A binder at this site on a Bacillaceae sulfurtransferase faces a chemically mixed surface. Acidic side chains and exposed backbone, which give up water reluctantly, lie close to aliphatic and aromatic side chains, and one nanobody has to cover both kinds of ground. All structures and binding outcomes here are computed predictions, with no measurements behind them.

Target sequence: MKGIHCIKKNKLKDSTIIVLDIRDYNETSKYPEDYTLNIPLAYLKRFYMEIPQGKIHVIAEDNLELNLGLRFLIKKGFTINSFELTKYPCTVNQKKRMLDHGV

Starting nanobody: EVQLLESGGGEVQPGGSLRLSCAASGFTISSYYMSWYRQAPGKQREWVSTITRSGRTYYAESVKGRFTISRDNAKNTLYLQMSSLRAEDTAVYYCAASEPGRWFSEAVKYWGQGTLVTVKP

Here is the predicted structure of the unmutated complex.
Amino acid sequence: MKGIHCIKKNKLKDSTIIVLDIRDYNETSKYPEDYTLNIPLAYLKRFYMEIPQGKIHVIAEDNLELNLGLRFLIKKGFTINSFELTKYPCTVNQKKRMLDHGV
Amino acid sequence: EVQLLESGGGEVQPGGSLRLSCAASGFTISSYYMSWYRQAPGKQREWVSTITRSGRTYYAESVKGRFTISRDNAKNTLYLQMSSLRAEDTAVYYCAASEPGRWFSEAVKYWGQGTLVTVKP
Repeated sequence: MKGIHCIKKNKLKDSTIIVLDIRDYNETSKYPEDYTLNIPLAYLKRFYMEIPQGKIHVIAEDNLELNLGLRFLIKKGFTINSFELTKYPCTVNQKKRMLDHGV
Repeated sequence: EVQLLESGGGEVQPGGSLRLSCAASGFTISSYYMSWYRQAPGKQREWVSTITRSGRTYYAESVKGRFTISRDNAKNTLYLQMSSLRAEDTAVYYCAASEPGRWFSEAVKYWGQGTLVTVKP
């Protein structure tokens, strides 16, 4: 897997990208981008089949939550376009490598 | 009081078409994400389709190209046009309303009572 780029969702150019927010409800009570789907990480195992097919932009609170979400989604065959973390800004060349399944 | 009332279910032959309607009262559907779910006998409820507040549409792969979700905001009514129906589409179909972003089944705010669609083998 090549690196997955950090991008803020308001910089996404492709409107067909599905914005998936895996944070808990307490963190997401302020909605609403019209194209954001919120399925908290704890629910992904049970409800991932309700995610539309397509490229996914993942929103998570921190790196631990992100890495758990990305590993699960990639294992289930989703195509990940990009990510963002709500606690941290995207920095230049910020990427995630998912070639190593260890952590 | 909030109500979602589905109609338009019935029996149909394979390859046939049906149009489901969901009349909403007590809230404005254009302020919510509106969805269709279905549940076949002995199976878990499954997501079928969602229309967002802005009119974007999403479909489960099993129905993409055959089903079309739409709404009429003036009539406060959600629709599901089903075509090329198959035996595996037999289910009770439910209308659902969710807060924006929360259209997966655990987060649905209002459910309808359901309407039965039977596709004869």

Residues are numbered sequentially along each chain, without an antibody numbering scheme. In the starting model, the binder's CDR1 and CDR2 gather around target Asp34, while CDR3 reaches across target Tyr25, Asn38, Phe47 and Glu50. The binder's framework adds Trp47 against target Glu50 and Pro52. Every mutation is made in the binder, and each round is compared with the working design, the best one so far.

Round 1 tries Tyr58Thr/Phe104Gln, and one would expect this variant to bind far more weakly than the start. Binder Tyr58 in CDR2 rests against target Pro52, and Phe104 in CDR3 covers a patch that includes target Tyr25, Ile39, Tyr43 and Phe47. With both rings replaced by polar groups, no reliable placement emerges. Lost nonpolar burial is a plausible cause, though the two mutations cannot be separated.

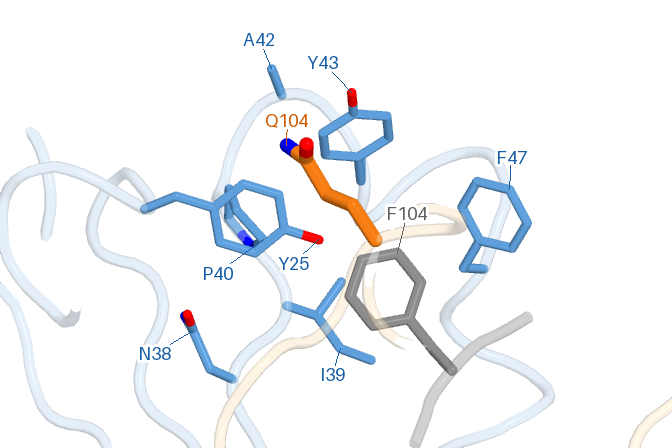
Phe104Gln overlaid on the earlier pose, with the old side chain gray, the new one orange and target residues, including Tyr25, Ile39 and Phe47, blue. Throughout, dashed lines are the polar contacts of just the one model drawn; only those that persist from model to model count as bonds in the text.

In round 2, Phe104Pro is predicted to be beneficial for binding, and it enters the working design. Proline keeps only target Ile39 and Phe47 from the phenylalanine's broad footprint. Elsewhere, binder Trp103 gains a backbone-to-backbone hydrogen bond with target Asn38, binder Tyr58 reaches target Leu37, and binder Tyr33 trades a bond to the backbone of target Glu33 for one to Thr36. A smaller, more rigid residue may let its neighbors settle more closely.

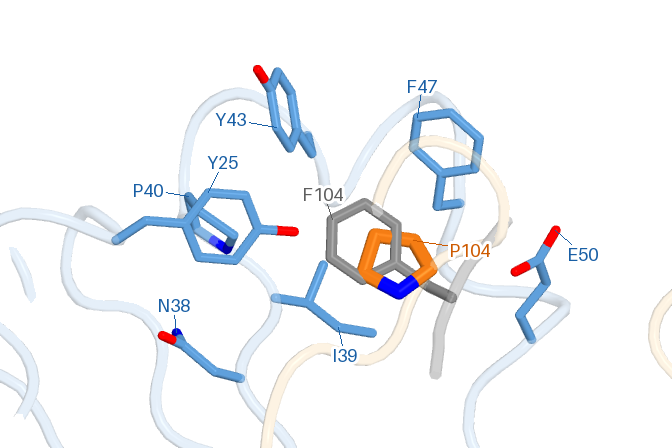
Phe104Pro beside target Tyr25, Ile39, Tyr43 and Phe47.

Round 3, predicted effect on affinity of Ser105Tyr/Glu106Val: strongly detrimental. In the working CDR3, Ser105 bonds to target Glu50 through both backbone and side chain, while Glu106 lies against target Tyr43 and Phe47 and forms a salt bridge with Arg46. Tyrosine puts its hydroxyl much farther out, and valine has no charge to offer. Either could matter, but the variant's pose is too uncertain to tell.

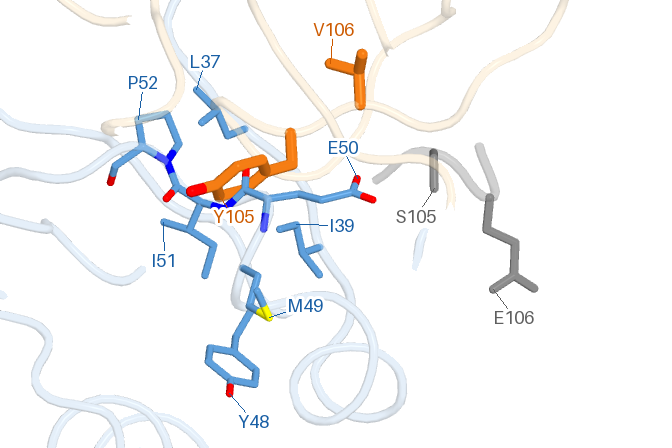
Ser105Tyr/Glu106Val overlaid on the earlier pose, near target Ile39, Glu50 and Pro52.

Summed up briefly, the prediction for Arg53Lys/Ser105Tyr in round 4 is much worse. Arg53, in the binder's CDR2, holds target Asp34 by a salt bridge and a backbone hydrogen bond. Lysine keeps the positive charge, yet the variant finds no dependable pose. Suspicion falls on again replacing the serine that bonds to target Glu50, although lysine's different geometry may contribute.

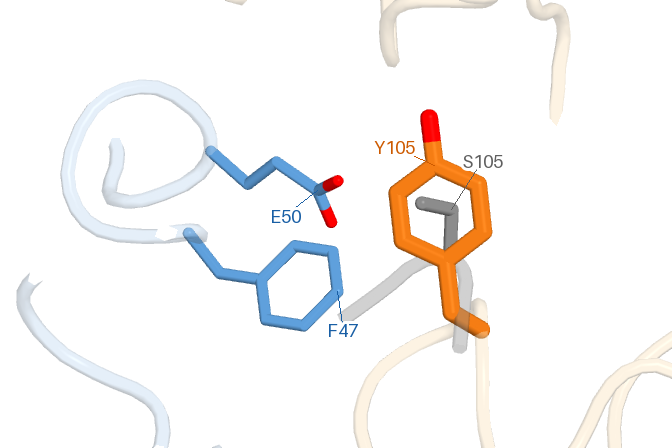
Ser105Tyr with target Phe47 and Glu50.

Round 5 brings Tyr33Glu/Arg53Phe, which is expected to bind far more weakly than the working design. Binder Tyr33 in CDR1 hydrogen-bonds to the backbone of target Asp34 and Thr36. The mutations put a negative charge near that aspartate and remove its arginine partner, so repulsion is a reasonable inference. No trustworthy model of the complex is available to confirm it.

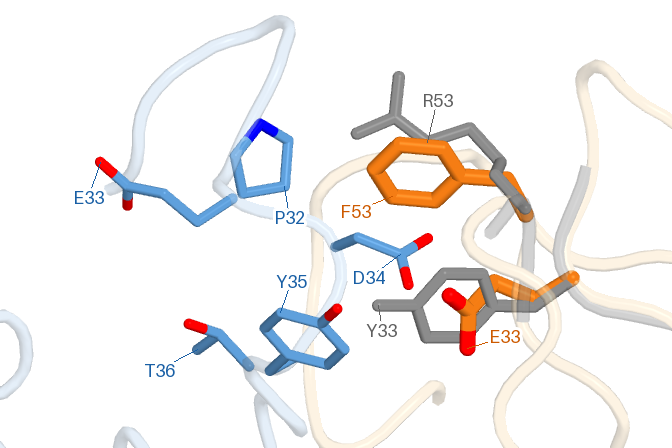
Tyr33Glu/Arg53Phe overlaid on the earlier pose, along target Pro32 through Thr36.

For modelled binding, Thr52His/Pro100Val in round 6 is very harmful. Binder Thr52 in CDR2 hydrogen-bonds to target Asp34, whereas Pro100 in CDR3 has no consistent partner at this stage. Histidine may be too large to reproduce the threonine's bond, and valine may loosen a loop that proline constrains. The variant cannot be placed with confidence, leaving both possibilities open.

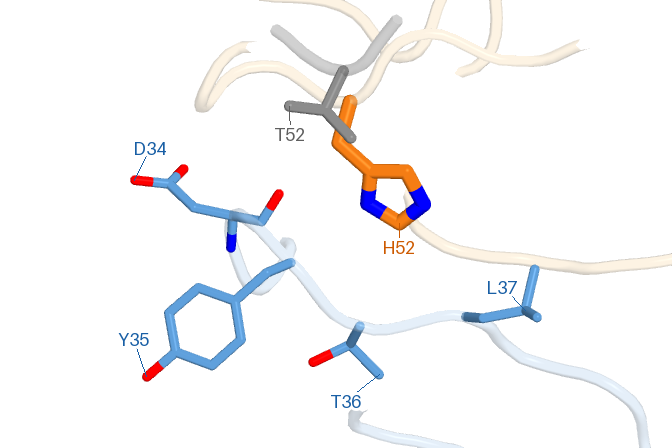
Thr52His near target Asp34, Tyr35, Thr36 and Leu37.

Round 7, computed effect on affinity of Tyr33Thr: strongly detrimental. Threonine retains a hydroxyl but appears too short to reach the target backbone at Asp34 and Thr36, and it makes no lasting contact. CDR2 suffers too: Arg53 loses its salt bridge to target Asp34, Arg56 its bond to target Ser15, and Tyr58 its contact with target Leu37. A large ring at binder position 33 may therefore support the neighboring loop.

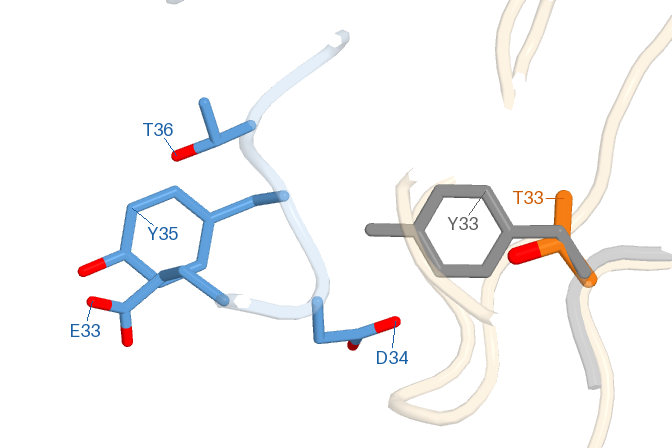
Tyr33Thr facing target Glu33, Asp34, Tyr35 and Thr36.

The short verdict on Arg56His/Gly101Pro in round 8 is much worse predicted binding. Binder Arg56 reaches the backbone of target Ser15 and leans on Tyr35, while Gly101 in CDR3 pairs its backbone with that of target Asn38. Histidine has less reach, and proline both restricts the backbone and lacks an amide hydrogen. Either could explain why no convincing pose appears.

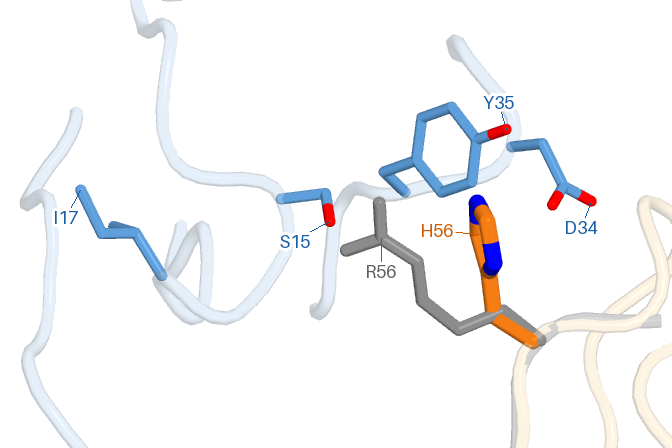
Arg56His overlaid on the earlier pose, near target Ser15, Ile17 and Tyr35.

In round 9, one would expect Gly101Met to bind the target far more weakly. This mutation alone leaves the complex without a credible arrangement, so the backbone bond to target Asn38 can no longer be assumed. Glycine probably permits a close approach or a backbone conformation that a side chain obstructs.

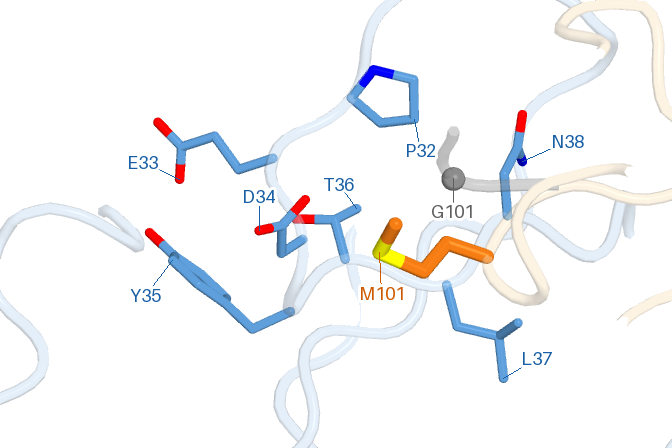
Gly101Met beside the target stretch from Pro32 to Asn38.

Gly101Lys/Arg102His, in round 10, is predicted to do great harm to binding. It replaces both the glycine paired with target Asn38 and the CDR3 arginine lying against target Tyr25, and the new contacts cannot be established. Given round 9, losing glycine could be enough, so little is learned about the histidine.

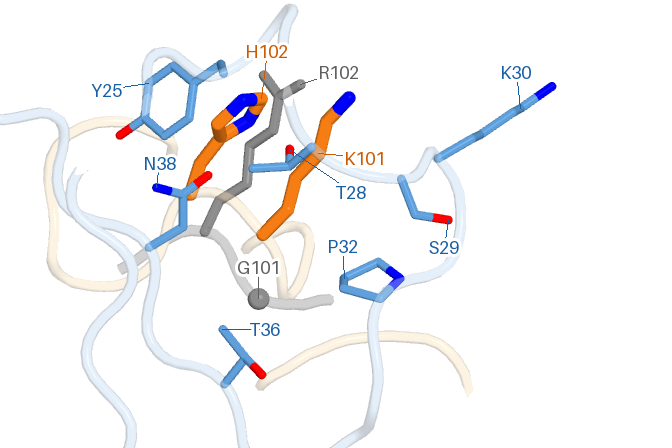
Gly101Lys/Arg102His overlaid on the earlier pose, with target Tyr25, Thr28 and Asn38.

Round 11, predicted effect on affinity of Tyr33Trp/Pro104Ile: beneficial, and both mutations are carried forward. In place of tyrosine's bonds to the target backbone, binder Trp33 hydrogen-bonds to target Asp34 and spreads its larger ring over Asp34, Tyr35 and Leu37. Binder Ile104 keeps target Ile39 and Phe47 and adds Tyr43. Both changes plausibly bury more nonpolar surface, but the credit belongs to the pair.

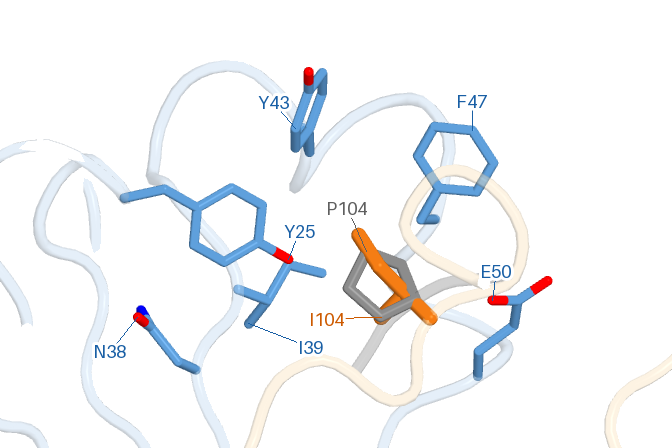
Pro104Ile among target Ile39, Tyr43 and Phe47.

Put briefly, Pro100Leu in round 12 is much worse in the prediction. In the new working design, binder Pro100 sits against target Tyr31, whereas leucine only grazes target Glu33 and Asp34. Binder Trp33 also loses target Tyr35, binder Arg53 its salt bridge to target Asp34, and binder Glu106 its contact with target Tyr43. Such scattered losses suggest that proline shapes CDR3 and thereby helps seat the whole nanobody.

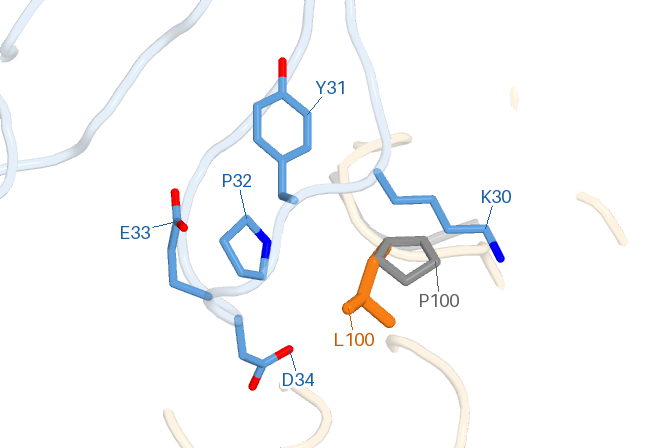
Pro100Leu alongside target Lys30 through Asp34.

Round 13 tests Trp33Tyr/Thr52Ile, which one would expect to bind more weakly than the working design. Binder Tyr33 bonds to the backbone of target Thr36 but lacks tryptophan's broad contact. Binder Ile52 touches target Asp34 and Tyr35 but has no hydroxyl to donate. Both positions thus give up hydrogen bonding to that aspartate, and a new bond from binder Arg102 to target Asn38 apparently does not compensate.

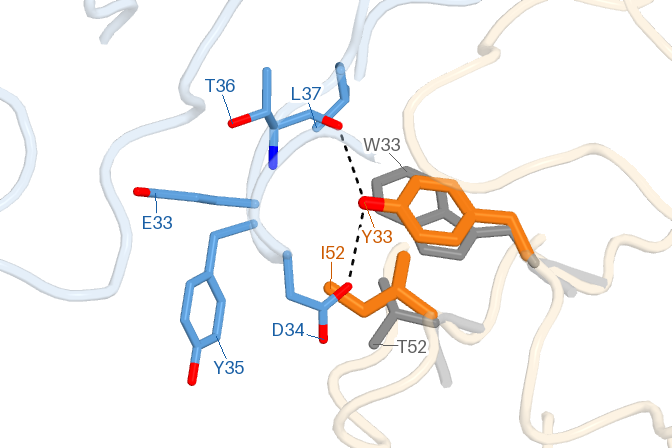
Trp33Tyr/Thr52Ile with target Asp34, Tyr35, Thr36 and Leu37.

For computed binding, Ile104Phe in round 14 is very harmful. The restored phenylalanine touches target Ile39, Tyr43 and Phe47, as isoleucine does, and adds Tyr25, Pro40 and Glu50. The contacts alone do not explain the decline. Together with round 2, it suggests that the bulky ring fits at some cost that a compact aliphatic side chain avoids.

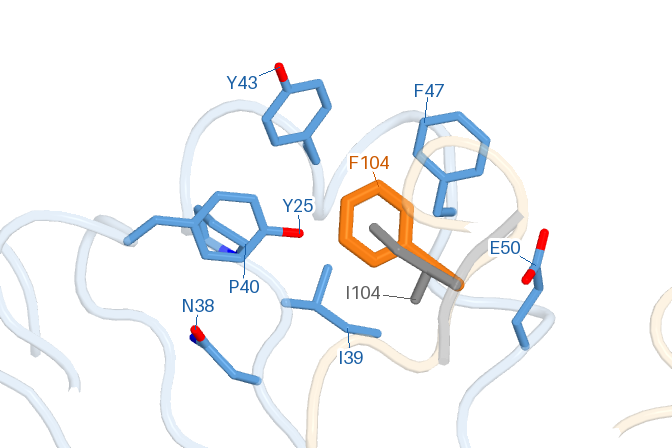
Ile104Phe amid target Tyr25, Ile39, Pro40, Tyr43 and Phe47.

Round 15, expected effect on affinity of Thr52Arg: strongly detrimental. Arginine might seem a natural partner for target Asp34, but it bonds to the backbone of Asp34 and Tyr35 without forming a salt bridge. Binder Trp33 and Arg56 both lose target Tyr35, and binder Trp103 loses target Ile39. The long side chain probably crowds a spot suited to a short hydroxyl.

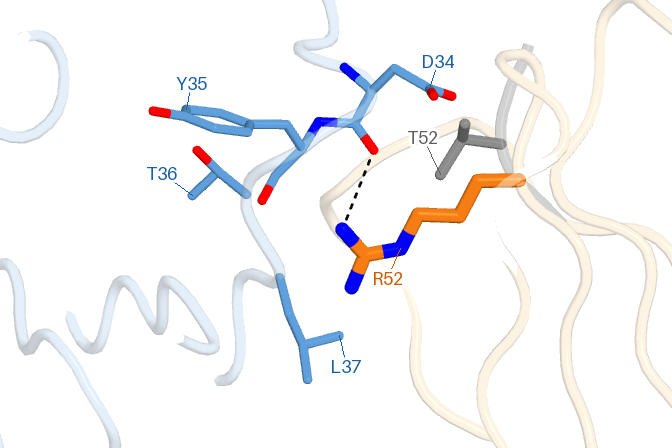
Thr52Arg next to target Asp34, Tyr35, Thr36 and Leu37.

In short, the forecast for Gly101Thr/Arg102Trp in round 16 is much worse. In the working design, Arg102 lies along target Tyr25 and hydrogen-bonds to its backbone and to target Thr28. Tryptophan is unlikely to reproduce that pattern, and threonine adds a branched side chain where the binder's backbone meets target Asn38. The pose is unresolved, as with every glycine replacement tried here.

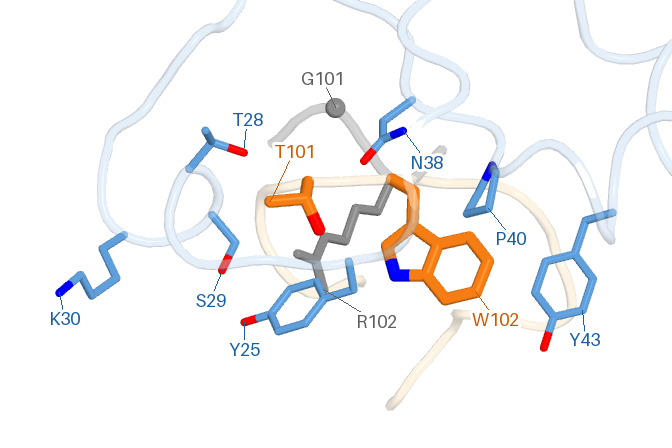
Gly101Thr/Arg102Trp near target Tyr25, Thr28 and Asn38.

With Arg102Met/Ser105Tyr in round 17, one would expect far weaker binding. Methionine could still offer a nonpolar chain to target Tyr25, but it cannot donate arginine's hydrogen bonds, and tyrosine again replaces the serine bonded to target Glu50. No reliable complex emerges. Because Ser105Tyr appears only with other mutations, its own cost remains an inference.

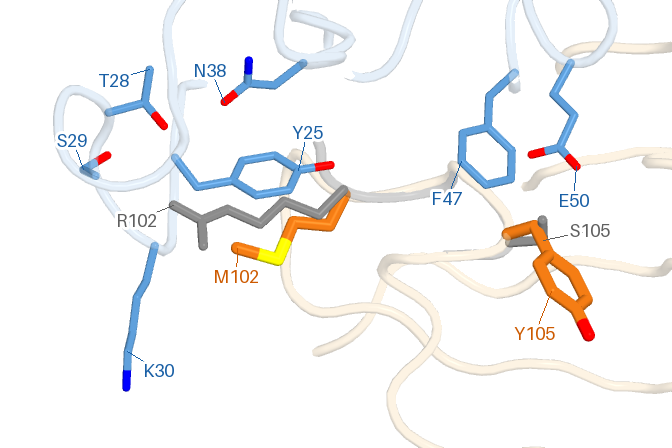
Arg102Met/Ser105Tyr overlaid on the earlier pose, with target Tyr25, Thr28, Phe47 and Glu50.

In round 18, Glu99Pro/Ile104Val is modelled as very harmful to binding. Binder Glu99 in CDR3 only brushes target Lys30 and Tyr31, but proline there could redirect the loop. Valine offers less surface than isoleucine to target Ile39, Tyr43 and Phe47. With the variant's placement uncertain, neither mutation can be singled out.

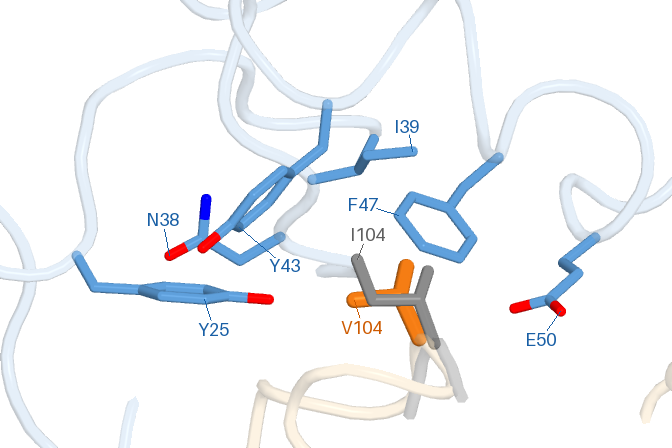
Ile104Val overlaid on the earlier pose, beside target Ile39, Tyr43 and Phe47.

The best design overall is the one from round 11. It differs from the start by Tyr33Trp/Phe104Ile, has a confidently modelled interface and is predicted to bind far better.

Final nanobody: EVQLLESGGGEVQPGGSLRLSCAASGFTISSYWMSWYRQAPGKQREWVSTITRSGRTYYAESVKGRFTISRDNAKNTLYLQMSSLRAEDTAVYYCAASEPGRWISEAVKYWGQGTLVTVKP

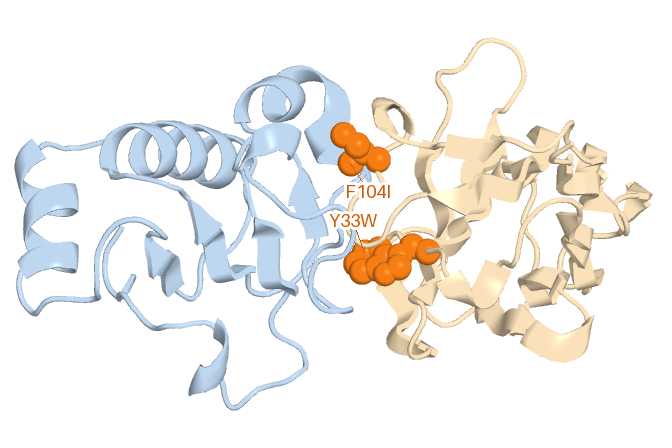
The whole final complex, with the target pale blue, the binder pale orange and the side chains that differ from the start as orange spheres.

The predictions favor a binder that surrounds target Asp34 with well-placed hydrogen bond donors. Binder Trp33 supplies one while covering target Tyr35 and Leu37, binder Thr52 and Ser54 supply short hydroxyls, and binder Arg53 supplies the countercharge. Beside them, binder Arg56 reaches the target backbone, and binder Tyr58 and framework Trp47 cover target Pro52.

In CDR3, they favor Pro100, probably for loop shape, and Gly101 for backbone pairing with target Asn38. Position 104 does best with a compact nonpolar residue against target Ile39, Tyr43 and Phe47. The favored design also keeps Arg102 at target Tyr25 and Thr28, Ser105 at target Glu50, and Glu106 against the target's aromatic rings, though these were changed only in pairs. Binder Trp103 makes broad contact but is untested.

The predictions argue against shrinking the ring at binder position 33, putting a long side chain at 52, replacing Pro100, adding a side chain at 101 or restoring phenylalanine at 104, and more tentatively against tyrosine at 105. On this surface, a residue that fits and leaves its neighbors in place tends to fare better than one that simply touches more of the target.